The starting design is a 124-residue nanobody against phosphoribosyl-AMP cyclohydrolase, an enzyme of histidine biosynthesis. All structures and binding effects here are inferred by computation, and none has been measured.

Target: MFDTASLKYDANGLIPAIAQDHQSGEVLMMAWMNAEAVRQTLDSGRVTYWSRSRQGFWVKGESSGHVQKLVELRVDCDRDCLLLLVDQTGPACHTNRRSCFYTAIREGQEVVIMAPQNPSA

Starting nanobody: QVQLVESGGGSVQAGGSLRLSCAASGSISSFKELAWFRQAPGKGREGVAVIYKNTYYGDAVKGRFTISQDNAKNTLYLQMNSLKPEDTAMYYCAATKKTDDDYGDDLERSMSYWGQGTQVTVSS

The two are predicted to dock like this:
């Protein structure tokens, strides 16, 4: 049985978690989890983050329907970062973009490289 | 549209207390989240306290400030005790009827309604 206490959490009891599209390999977003958020994610198969700004659990897309179903959770070599292979329904970003990493820095300039999926549904 | 109006700001010496009020034109119980933010001169706006499922306080004010609401009076409060010069800022009331659970770690972005602010000045 995997022990969530075996992970290396930061001073606030949090570990960064990167969500990646399990099919395309696209990195979708990054957020934080505490030990209980990791346990809930593993137990339910629904990705649950910890909101630092709200001091509470955040089940990804619970209201919007843009949920992340966990396909696989991977632990990095130092055990202080997680990679979540997910089946992402719709956009992962609150801007209605598939990924939150939609702005590139190119030649010293910000360039938006991804359009919103359904900008006025 | 809902309007939020802050009051209760002013000048106070360090160690003093102030109570901020935020009057809502509509029913305050209809909001999913209620919060106070502040912005010091030359700095970005930061969250001070929020009512969501539980209350949260920024580390700089924990133990000194208390957020509360009175649904009968449609008013949100911030009780500020043991004030310090670094608490000097414009204080804003904010609210939203929808929680953003596409990214739930950005409280400021999730706020749909904002007051115009009330100045708090703490002298040493």

Numbering is sequential along each chain, not by an antibody scheme. The binder's Glu33 (CDR1) forms a salt bridge with target Arg54, and its Tyr52 and Tyr56 (CDR2) lean on the same arginine. CDR3 supplies most other contacts, reaching the target's Ser51–Arg54 stretch, Lys60–His66 loop and His94. Each variant is built on the best design so far, called the template.

## Variant 1: Val50Thr + Asp106Tyr

The verdict on Val50Thr + Asp106Tyr: predicted binding worsens. Both original residues, in CDR2 and CDR3 respectively, only graze target Ser53, with Asp106 also near Arg54. The variant has no reliable pose, and such faint contacts don't explain why.

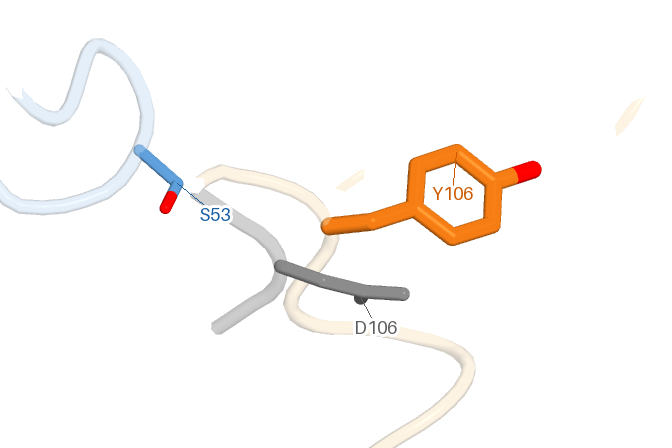
Asp106Tyr beside target Ser53, with the old side chain gray, the new one orange and target residues blue. Dashes in these pictures mark polar contacts in a single prediction; a bond that most other predictions lack is treated as absent in the text.

## Variant 2: Asp101Ser + Asp102Glu

Given Asp101Ser + Asp102Glu, expect weaker binding than the template's. Asp101 hydrogen-bonds along the target's Gly61–Ser64 backbone, while Asp102 pairs with target Lys60 and bonds to Ser64 and His66. Shortening one side chain and lengthening the other may upset this network, and the model cannot place the variant with confidence.

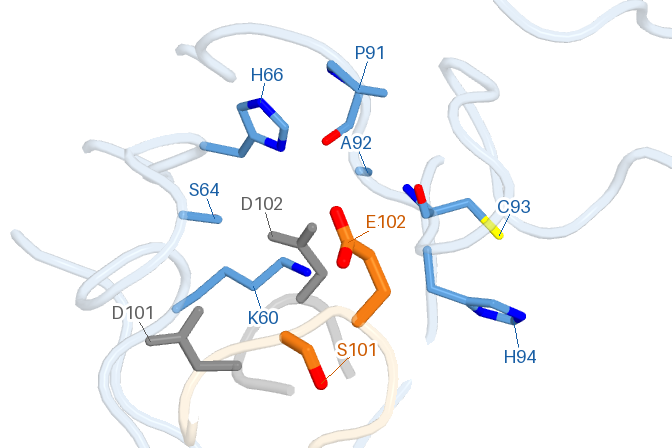
Asp101Ser + Asp102Glu near target Lys60, Ser64, His66 and His94.

## Variant 3: Tyr52Trp + Tyr56Thr

With Tyr52Trp + Tyr56Thr, predicted binding improves greatly. Trp52 keeps the contact with target Arg54 and extends to Gly56. Thr56 still touches target Gln55 and trades the tyrosine's other packing for a hydrogen bond to the Arg54 backbone. Binder Lys53 and Asp106 also gain bonds to the target's Phe57 backbone and Ser53, respectively.

A broader ring beside a smaller polar residue probably seats CDR2 better, though the credit belongs to the pair. This becomes the template.

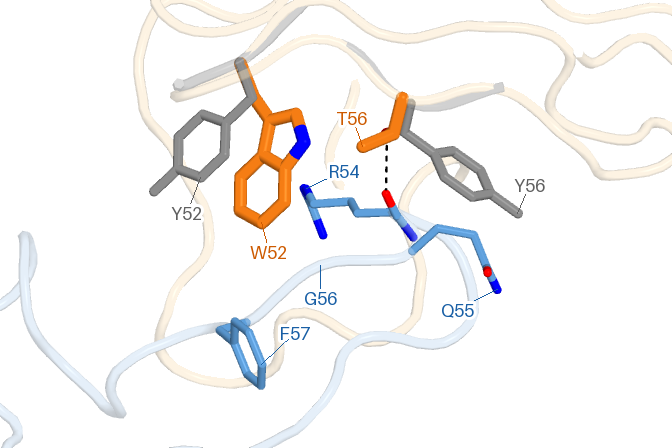
Tyr52Trp + Tyr56Thr against target Arg54–Phe57, with the old binder laid onto the new pose.

## Variant 4: Thr56Lys + Asp100Glu

For Thr56Lys + Asp100Glu, the computed verdict is much worse binding. Asp100 is peripheral, whereas Thr56 holds the target's Arg54 backbone. Lysine removes the hydroxyl and brings positive charge near that arginine, a plausible problem, but no dependable pose emerges to check it.

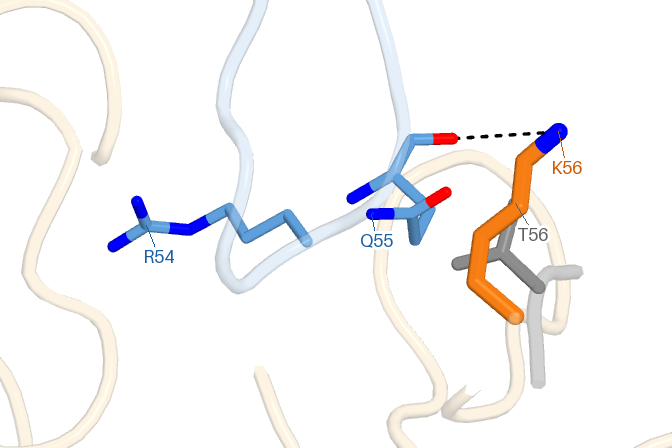
Thr56Lys beside target Arg54 and Gln55.

## Variant 5: Asp59Gly + Leu107Ile

Given Asp59Gly + Leu107Ile, the variant is expected to bind less well than the template. Gly59 loses a marginal CDR2 contact with target Gln55, and Ile107 keeps leucine's contacts with target Ser53 and Arg54. The losses lie elsewhere: binder Lys53 releases Phe57, Tyr103 leaves Trp58, and Asp105 stops resting on Ser51. That suggests an indirect effect on loop shape.

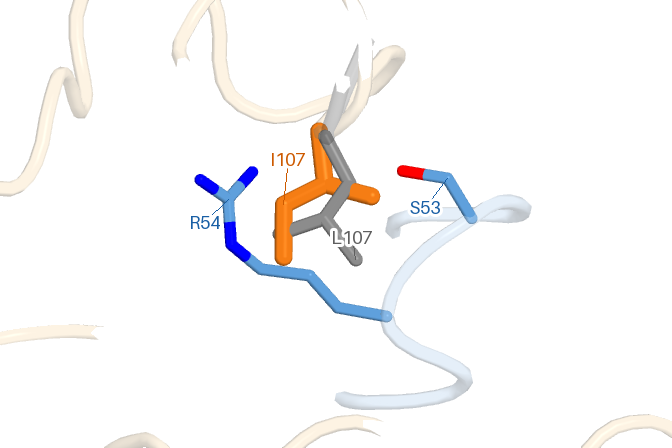
Leu107Ile against target Ser53 and Arg54.

## Variant 6: Asp101Tyr + Tyr103Gly

As for Asp101Tyr + Tyr103Gly, predicted binding suffers. Tyr101 gives up the aspartate's bonds to the target backbone, but keeps one to Ser63 and lies against Arg54 and Trp58. Gly103 has no side chain to replace the ring that covered target Met29, Trp58 and His94. Binder Asp102 also loses its Lys60 salt bridge and His66 contacts. Either swap could be responsible.

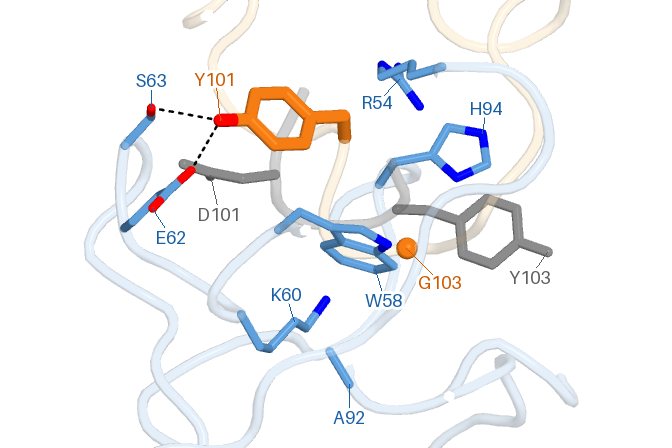
Asp101Tyr + Tyr103Gly among target Arg54, Trp58, Glu62, Ser63 and His94.

## Variant 7: Asp101Leu

The verdict on Asp101Leu alone: modelled binding worsens. Leucine removes a negative charge close to target Glu62, but its side chain cannot hydrogen-bond to that loop and it finds no stable contact. Neighboring Asp102 lets go of target His66 too. The lost polar contacts apparently outweigh any relief from repulsion.

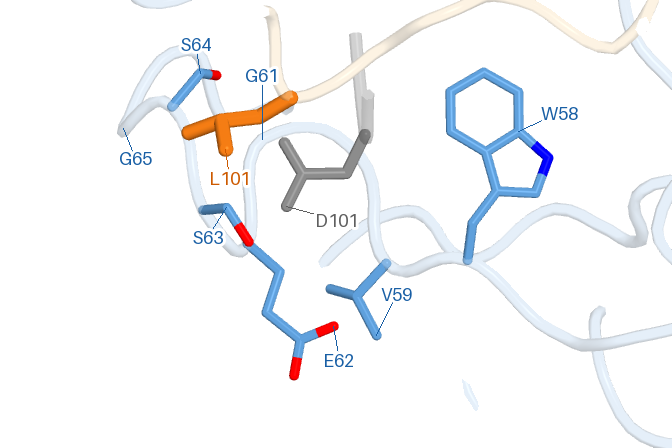
Asp101Leu beside target Trp58 and Gly61–Gly65.

## Variant 8: Asp102Leu

Given Asp102Leu, expect binding to fall far short of the template's. The salt bridge to target Lys60 and the bonds to Ser64 and His66 disappear, leaving only contact with His94. Binder Asp101 also loses part of its hold on Gly61–Ser63. Leucine is close to aspartate in shape, so this single swap points to the carboxylate as an anchor.

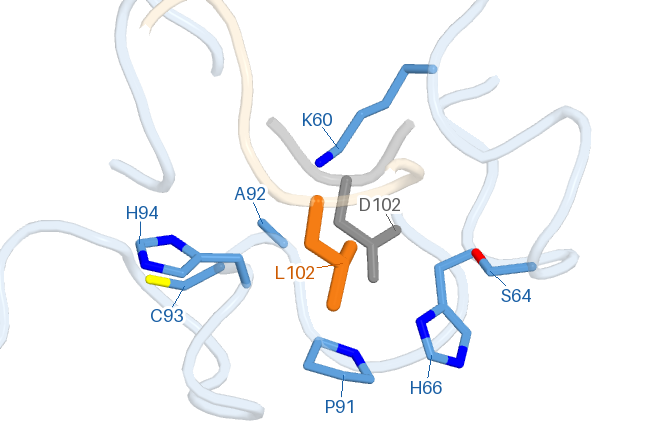
Asp102Leu near target Lys60, Ser64, His66 and His94.

## Variant 9: Thr56Phe + Arg109Gly

With Thr56Phe + Arg109Gly, predicted binding suffers badly. Phe56 lies along target Ser53–Gln55 but cannot make threonine's bond to the backbone. In CDR3, Gly109 abandons arginine's hydrogen bond and packing with target His94, and Tyr103 slips off target Met29 and Trp58. Both swaps remove a polar contact, so the blame can't be assigned.

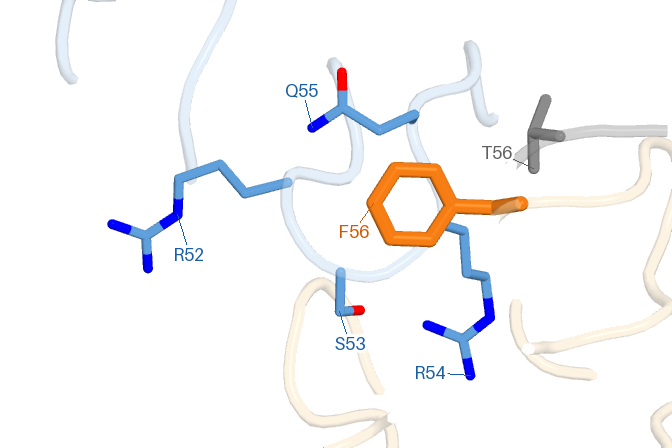
Thr56Phe along target Arg52–Gln55.

## Variant 10: Val50Trp + Trp52Tyr

For Val50Trp + Trp52Tyr, the computed verdict is far weaker binding. Val50 sits at the edge of target Arg54, while Trp52 covers Arg54 and Gly56. Added bulk at 50 may crowd the site and the smaller ring at 52 may cover less, but the pose is too uncertain to tell.

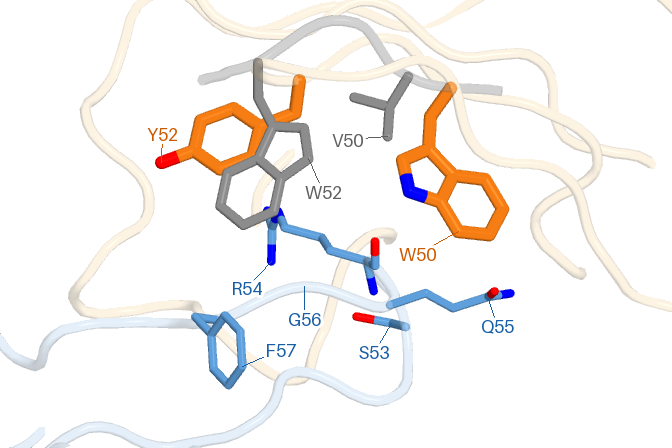
Val50Trp + Trp52Tyr near target Ser53–Phe57.

## Variant 11: Asp105Leu + Leu107Thr

Given Asp105Leu + Leu107Thr, the variant is expected to trail the template by a wide margin. Asp105 forms a salt bridge with target Arg52 and bonds to the Arg52–Ser53 backbone, while Leu107 rests on target Ser53 and Arg54. Changing both may leave this stretch too little support, and no convincing pose results.

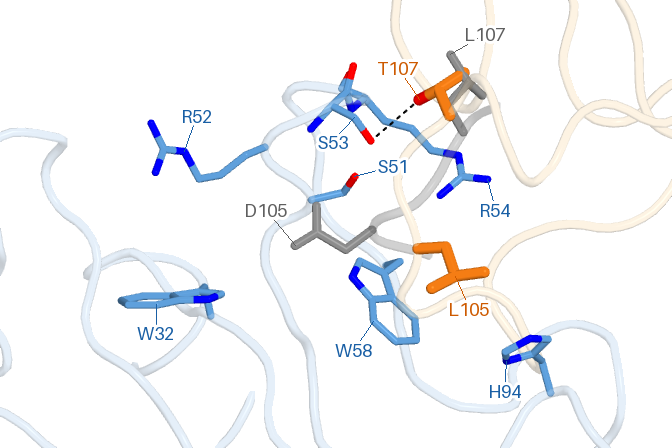
Asp105Leu + Leu107Thr near target Ser51–Arg54, Trp58 and His94.

## Variant 12: Thr99Asn + Asp105Leu

As for Thr99Asn + Asp105Leu, predicted binding improves. Asn99 only brushes target Ser63, as threonine did. Leu105 gives up the Arg52 salt bridge, settles against target His94 and bonds through its backbone to Arg54.

The pose shifts: binder Val50 and Asp101 now meet Arg54, Trp52 reaches Trp58, and Asp101 leaves Gly61. Leucine at 105 evidently can work with Asn99 present and Leu107 retained. Both swaps enter the template.

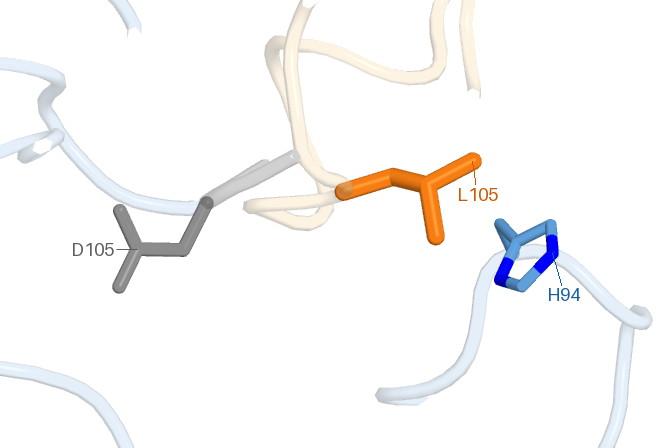
Asp105Leu beside target His94, with the old binder laid onto the new pose.

## Variant 13: Lys32Asn + Thr56Tyr

The verdict on Lys32Asn + Thr56Tyr: modelled binding worsens sharply. Asn32 in CDR1 loses a faint contact with target Ser63. Tyr56 touches target Arg54 and Gln55 without threonine's backbone bond. The pose moves, taking binder Val50 and Asp101 off Arg54. Again a larger residue at 56 accompanies a loss, though never as the only swap.

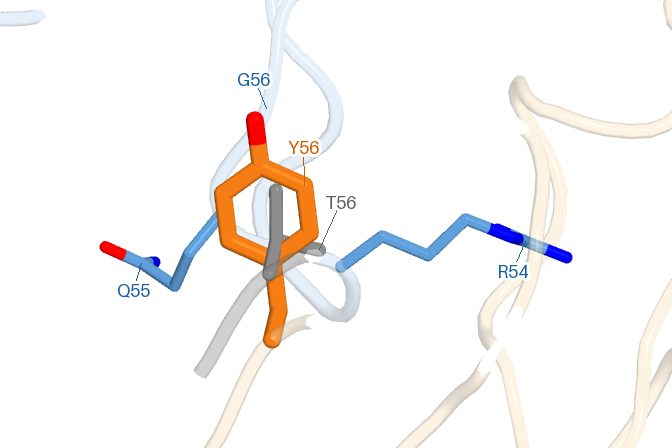
Thr56Tyr against target Arg54–Gly56.

## Variant 14: Asp101Tyr

Given Asp101Tyr alone, the variant is expected to outbind the template. In this pose Asp101 only rests on target Arg54. Tyrosine spans Arg54, Trp58 and Glu62 and hydrogen-bonds to the glutamate. Binder Lys53 also reaches Glu62, and Asn99 bonds to Ser63.

Unlike in variant 6, Tyr103 is intact and the aspartate has already left its place on the target loop, which may explain the different outcome. Tyr101 joins the template.

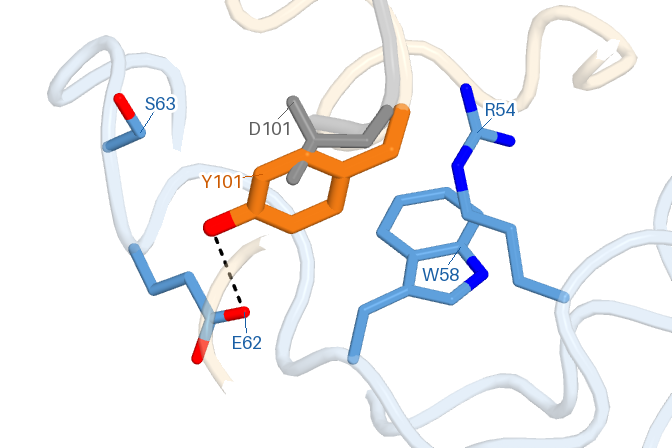
Asp101Tyr among target Arg54, Trp58, Glu62 and Ser63.

## Variant 15: Tyr101Asp + Leu107Tyr

With Tyr101Asp + Leu107Tyr, predicted binding drops steeply. Asp101 trades the ring's contacts for a hydrogen bond to target Ser64, and binder Lys53 and Asn99 lose the contacts just gained. Tyr107 touches the same target residues as leucine. The reversal at 101 probably explains part of the drop, but Tyr107 may contribute.

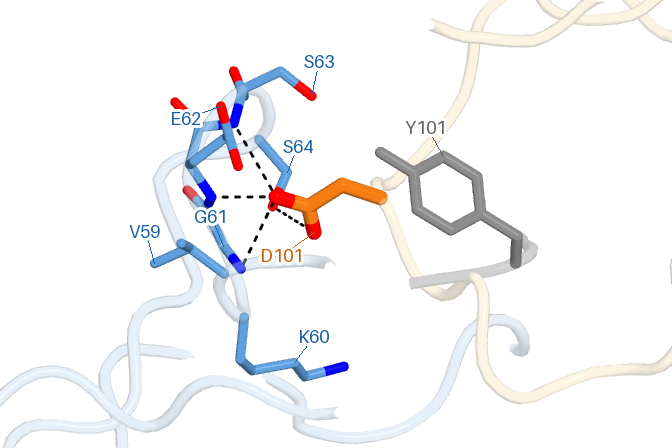
Tyr101Asp near target Val59–Ser64, with the old binder laid onto the new pose.

## What the target wants

The best design is variant 14, carrying Tyr52Trp + Tyr56Thr + Thr99Asn + Asp101Tyr + Asp105Leu. Its predicted binding far exceeds the starting design's, with a confidently modelled interface.

Final nanobody: QVQLVESGGGSVQAGGSLRLSCAASGSISSFKELAWFRQAPGKGREGVAVIWKNTTYGDAVKGRFTISQDNAKNTLYLQMNSLKPEDTAMYYCAATKKNDYDYGLDLERSMSYWGQGTQVTVSS

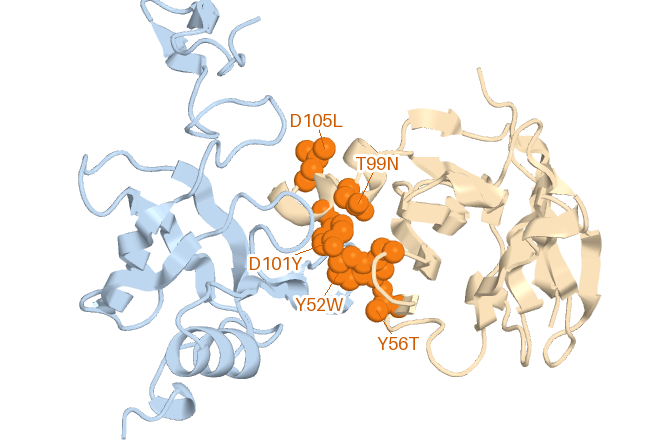
The final complex, with the target pale blue, the binder pale orange and changed side chains as orange spheres.

The predictions favor surrounding target Arg54, with binder Glu33 supplying the opposite charge and Val50, Trp52, Tyr101 and Leu107 supplying packing. Position 56 appears to suit a small hydroxyl residue that can bond to the Arg54 backbone.

At the target's Gly61–Ser64 loop they favor polar partners: Asp102 for the backbone, Asn99 for Ser63, and Lys53 and Tyr101 for Glu62. Target His94 takes aromatic and aliphatic contact from Tyr103 and Leu105.

They argue against leucine at 101 or 102 and, less firmly because those swaps came in pairs, against bulk at 50 or 56, glycine at 103 or 109, and replacing Leu107. Tyr101 and Leu105 each appear in both a gain and a loss, so judge them with their neighbors and the current pose in mind.